Student: The target is glycine cleavage system H protein: MNLPKDLFYTKEHEWVKKEDGNVRIGITDFAQDELGDIVFVEMPEVGDEIGADEPFGSVESVKTVSELYAPLSGKVLEVNEELEDSPEFVNESPYDKAWMVVVEPSNPSDVDQLLSAEQYEEAVKKD

The starting minibinder is: SREFIREMLRTDDPDAVRDLIRRYLEREGEGSERARRKAERYIRMYKHAKERIKEIQRREAAAAQ

Predicted structure:
């Protein structure tokens, strides 16, 4: 399973990267493989507030729509607008080109409560 | 929501899809100007999605031969 060790993870298949007090968020390689070809990505706007465990966006494949759940509470600082015209980046480059949002956490330590790569892999295997 | 995205992508009439997108964005509490800007982005994304779905379907049909 392709899981960068320097990332944190959620049970909802989001990855989270720490960046100078902020966090970058996307979906895992496992998630994109399960969803299939992505055709539409719905994201918030810069300045939006998101709440932990609440939907903040969605991804649509030819098979299904999956909601994106906020790994932590915070304010959206950046949105990857390339995914509007190139949703296939989610399939091709989930950890690099297909980052979705950058968020300023309400509480910077919240990221440390998320899953490690090993914990995420174990959670996925039990499903 | 999942129901909205499915309905949007199944809709072929351009005027109907524009109305659907605007109603969806109004339900989310968007201001009139913010909702309008977002609607135009969603229409562009919808068009790209429809083309991509056709390409995927052609690829899958060819593979089934």

Tutor: All structures and binding effects discussed here are computed rather than measured.

Student: The first candidate is R2M/R41K. Binder R2 rests on target V65, and binder R41 forms salt bridges with target E45 and E84. How does predicted affinity change?

Tutor: It rises, making this the incumbent, the design that further swaps build on. M2 touches target V65 and E67, K41 keeps the bridges and also lies against target E84, and binder R37 gains a bridge to target E45. Added packing may explain the gain, but neither swap can be credited alone.

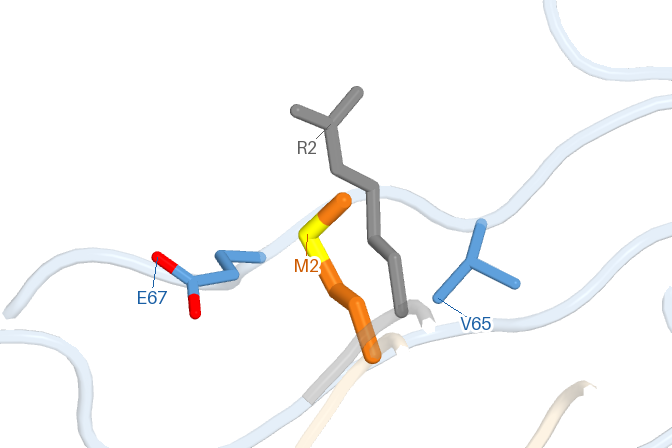
R2M beside target V65 and E67, with the old side chain gray, the new one orange and target residues blue. These views use one predicted model apiece and draw its polar contacts as dashes; the description keeps to bonds found in a majority of the models.

Student: Binder I5 sits against target F40, E42 and E60. Imagine the incumbent with only I5G changed. How would its affinity compare?

Tutor: Predicted affinity is far lower, so I5 stays. Glycine only grazes target E60. Removing the side chain probably uncovers the ring of target F40, and glycine may also loosen the binder's first helix.

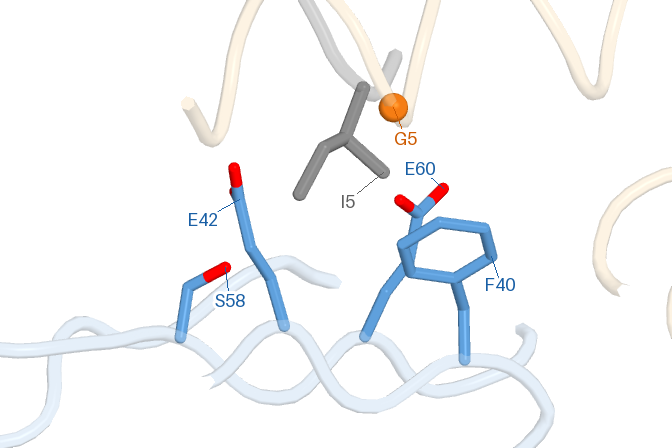
I5G with target F40, E42, S58 and E60.

Student: In the binder's third helix, K38 touches target E45, and M45 touches target F40 and E84. Will K38L/M45R let the binder engage more strongly?

Tutor: No, the prediction is much weaker binding. L38 has no lasting contact, while R45 keeps methionine's partners and hydrogen-bonds to the backbone of target V41. Binder Y24, R34 and R37 lose their respective links to target E42, D48 and E45. That looser hold on the acidic residues may be the cost, though either swap could be responsible.

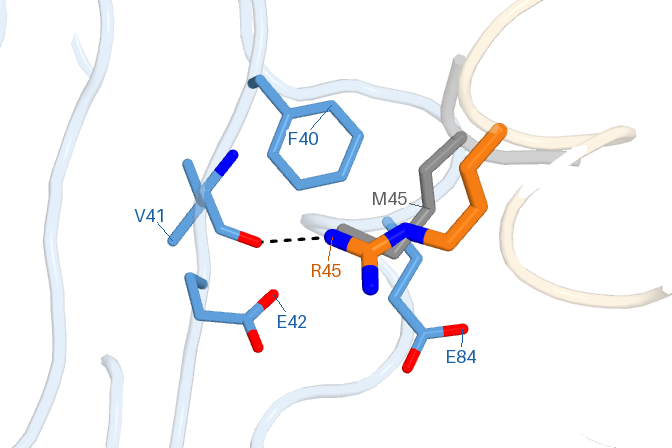
M45R with target F40, V41, E42 and E84.

Student: Binder Y42 hydrogen-bonds to target E42, and binder I56 lies against target D37 and V62. Is Y42Q/I56N likely to make the binder stickier?

Tutor: No, it is predicted to be far less sticky. No reliable bound arrangement emerges, so there are no new contacts to interpret. Smaller polar side chains plausibly give up useful packing, but their separate effects are unknown.

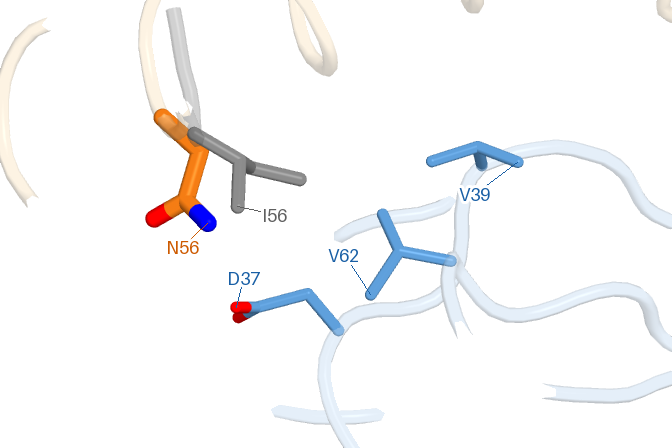
I56N laid onto the incumbent's pose, near target D37, V39 and V62.

Student: Binder H48 leans on target D85. Describe the change in predicted affinity from H48V.

Tutor: Predicted affinity rises, and H48V joins the incumbent. Valine still meets target D85 and also touches P87. A compact nonpolar side chain probably suits the proline ring.

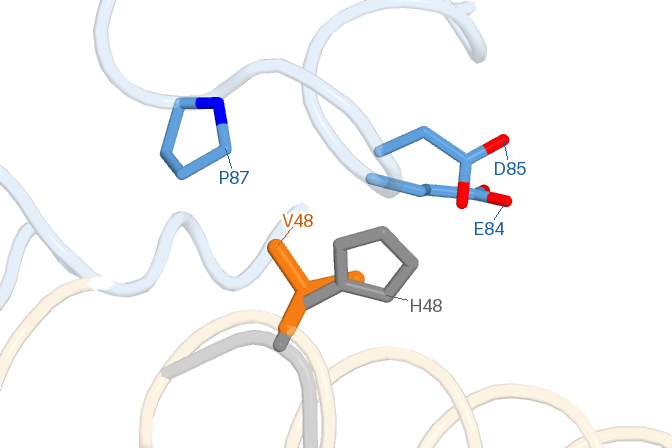
H48V with target E84, D85 and P87.

Student: Binder R34 forms salt bridges with target E45 and D48, while binder M45 rests on target F40 and E84. How would a version with R34M/M45D compare?

Tutor: Its computed affinity is far lower, and it cannot be placed on the target with confidence. Losing a positive charge and adding a negative one near target E84 probably both work against an acidic surface, though the pair doesn't separate them.

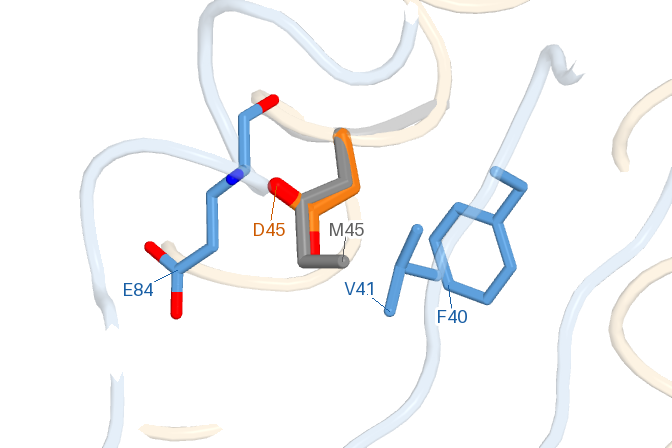
M45D with target F40, V41 and E84.

Student: Will M45R alone, replacing that methionine against target F40 and E84, let the binder engage more strongly?

Tutor: No, less strongly by prediction. R45 keeps those neighbors, while binder K41 trades its bridge with target E45 for one with E81. Binder L9 and R44 gain contact with target F40 and E84, respectively. A bulky charged group may fit poorly beside the aromatic ring. The drop is smaller than with K38L/M45R, hinting that K38L also hurt, although the incumbent has since changed.

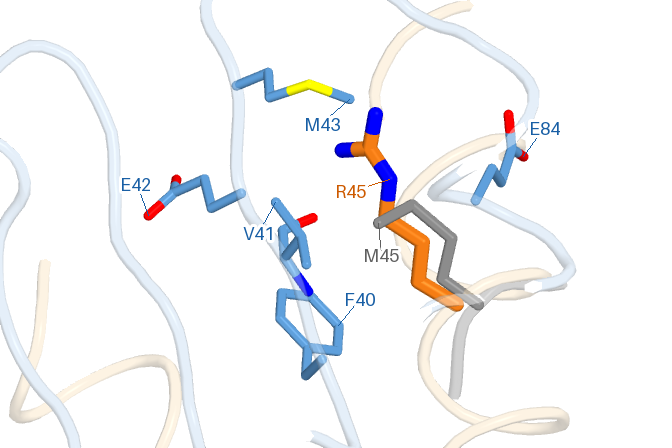
M45R with target F40, V41, E42, M43 and E84.

Student: R6, in the binder's first helix, touches target V65. Is R6H likely to make it stickier?

Tutor: No, predicted binding is about unchanged, and the incumbent keeps R6. Histidine hydrogen-bonds to target E60 instead, and binder L9 gains contact with target F40. The gains and the loss may simply cancel.

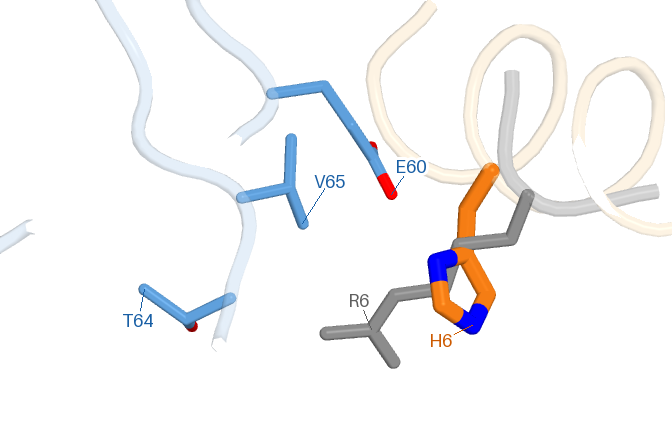
R6H with target E60, T64 and V65.

Student: Binder M45 still lies against target F40 and E84. What does M45N do to predicted affinity?

Tutor: It falls, so the swap is dropped. Asparagine touches the same residues, while binder K38 loses contact with target E45. The shorter polar side chain may cover target F40 less well, with no hydrogen bond to compensate.

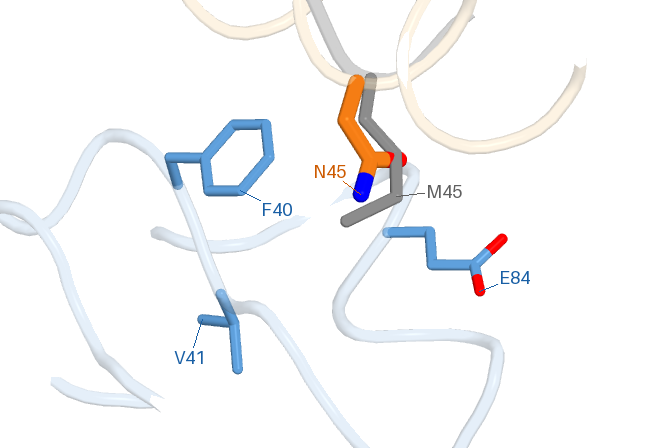
M45N with target F40, V41 and E84.

Student: Binder Y42 now lies against target F40 and E42, hydrogen-bonding to the latter, and binder I56 meets target D37 and V62. Imagine the incumbent with Y42R/I56R. How would it compare?

Tutor: Expected affinity is far lower, and no dependable binding geometry is found. Both candidates that change these positions together fare badly, which suggests that nearby acids don't make arginine a substitute for aromatic or branched packing. Which position matters more remains open.

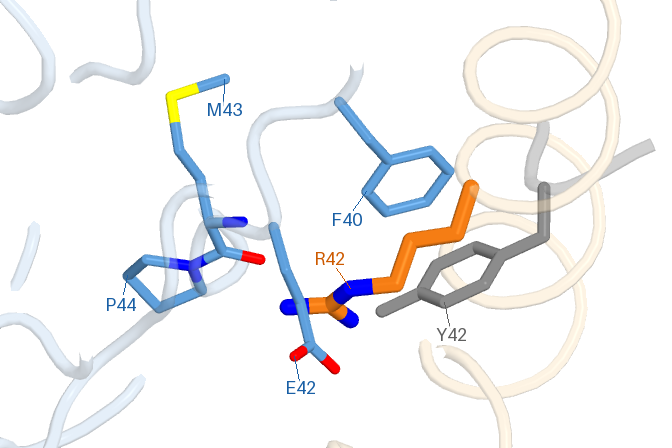
Y42R laid onto the incumbent's pose, near target F40, E42, M43 and P44.

Student: Will M45Q, at the binder methionine touching target F40 and E84, give stronger engagement?

Tutor: Yes, the modelled binding is stronger, and this candidate becomes the incumbent. Glutamine keeps those contacts and hydrogen-bonds to the backbone of target V41. Binder L9 and R34 gain packing against target F40 and E45, respectively, although binder K38 and K41 lose their links to target E45, and binder R44 its bridge to target E84. Glutamine seems to combine reach with neutrality: asparagine is shorter, and arginine, which makes that backbone bond in K38L/M45R, brings charge and bulk.

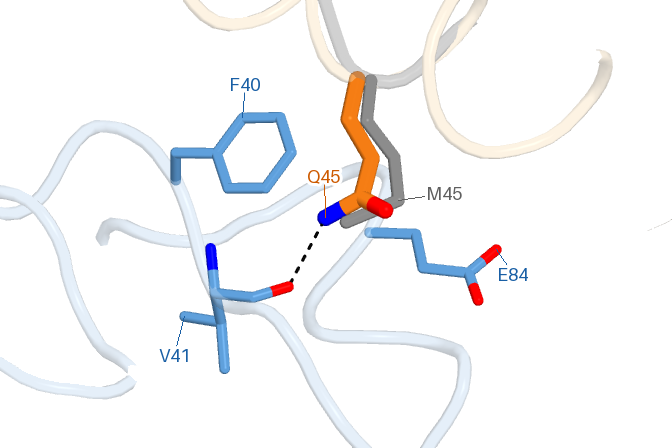
M45Q with target F40, V41 and E84.

Student: Binder R52 forms a salt bridge with target D37, hydrogen-bonds to the target's N91 and I38 backbone, and lies against its I38, V39 and E88. Is R52T likely to make the binder stickier?

Tutor: No, far less sticky in the prediction, so R52 stays. Threonine retains only target V39, and binder I56 loses touch with target V62. Arginine's length and its charged, hydrogen-bonding tip apparently support a network that threonine cannot span.

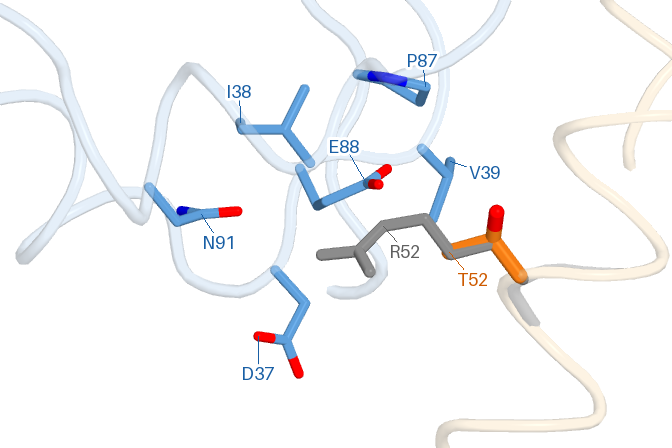
R52T with target D37, I38, V39, E88 and N91.

Student: Binder R34 rests on target E45 and pairs with the charges of target E45 and D48. Describe the predicted effect of R34Q.

Tutor: Predicted affinity holds steady, and the incumbent stands. Glutamine only brushes target E45, but binder K38 regains contact there and binder R44 regains its bridge to target E84. The R34 bridges look replaceable, which points toward M45D as the main problem in R34M/M45D without proving it.

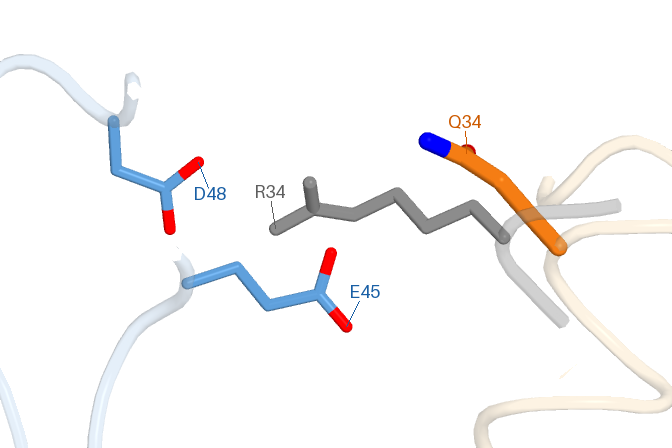
R34Q with target E45 and D48.

Student: Neither E7 nor A62 of the binder has a persistent target contact. How would a version differing only by E7Q/A62L compare?

Tutor: Its computed affinity is comparable, and neither swap is kept. The new side chains don't settle against the target either, so removing a charge or adding nonpolar surface there probably has little to act on.

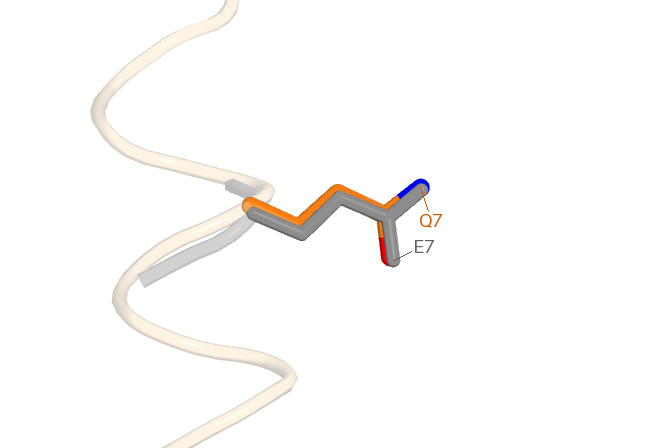
E7Q, with no target residue near enough to be drawn.

Student: Binder Q45 touches target F40 and E84 and bonds to the backbone of target V41. Will Q45L let the binder engage more strongly?

Tutor: No, it is predicted to engage less strongly, so Q45 stays. Leucine preserves the packing, and binder A49 gains contact with target F40, but the backbone hydrogen bond disappears. That supports the idea that glutamine's amide supplies something nonpolar contact alone cannot.

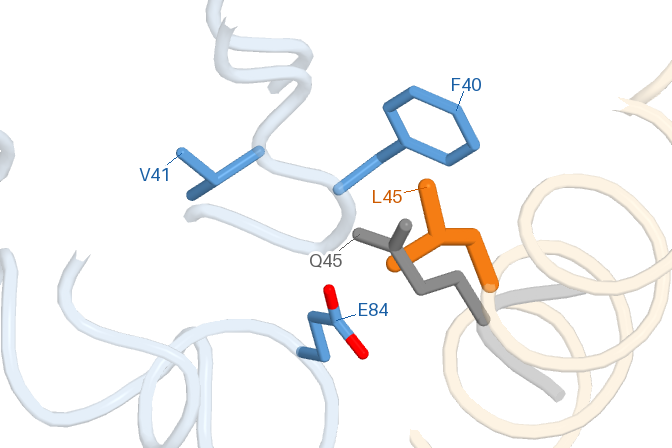
Q45L with target F40, V41 and E84.

Student: Binder R59 forms a salt bridge with target D37. Is R59D likely to make the binder stickier?

Tutor: No, expected binding is roughly unchanged, and R59 stays. Aspartate makes no lasting contact, but binder E60 also no longer sits close to the like-charged target D37. Relief of that repulsion may offset the lost bridge.

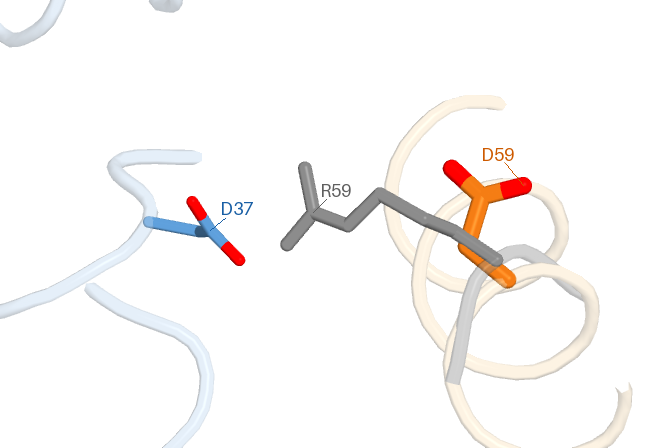
R59D with target D37.

Student: Which design comes out best overall?

Tutor: The incumbent carrying R2M/R41K/M45Q/H48V, which is predicted to bind far better than the starting design and has a confidently modelled interface. Its sequence is: SMEFIREMLRTDDPDAVRDLIRRYLEREGEGSERARRKAEKYIRQYKVAKERIKEIQRREAAAAQ

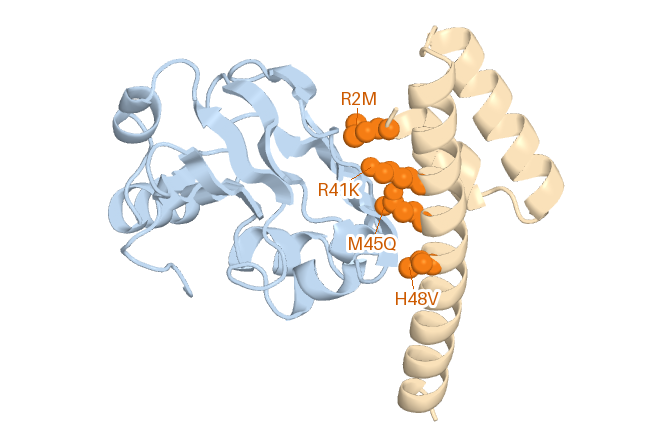
The final complex, with the target pale blue, the binder pale orange and the side chains changed by R2M/R41K/M45Q/H48V as orange spheres.

Student: What does this target want from a binder?

Tutor: The predictions favor nonpolar cover over the target's strand residues V39, F40 and V65, together with well-placed hydrogen bonds. Binder I5, M8, L9 and Y42 gather around target F40, while binder A49 and I53 cover target V39. The clearest single-swap evidence supports a substantial hydrophobic side chain at binder position 5, arginine at 52 for the network around target D37 and I38, glutamine at 45 to reach the target V41 backbone, and valine at 48 against target P87. Binder M2 with K41, and Y42 with I56, are supported only as pairs.

The predictions argue against stripping down binder I5 or R52, making Y42 and I56 polar or charged together, or replacing Q45 with something charged, shorter or purely nonpolar. Although this face of the target is acidic, extra arginine is no general remedy, and the outlying salt bridges from binder R34 and R59 can each be lost with little predicted change. Side chains that fit the center of the interface appear to matter more than charge at its edges.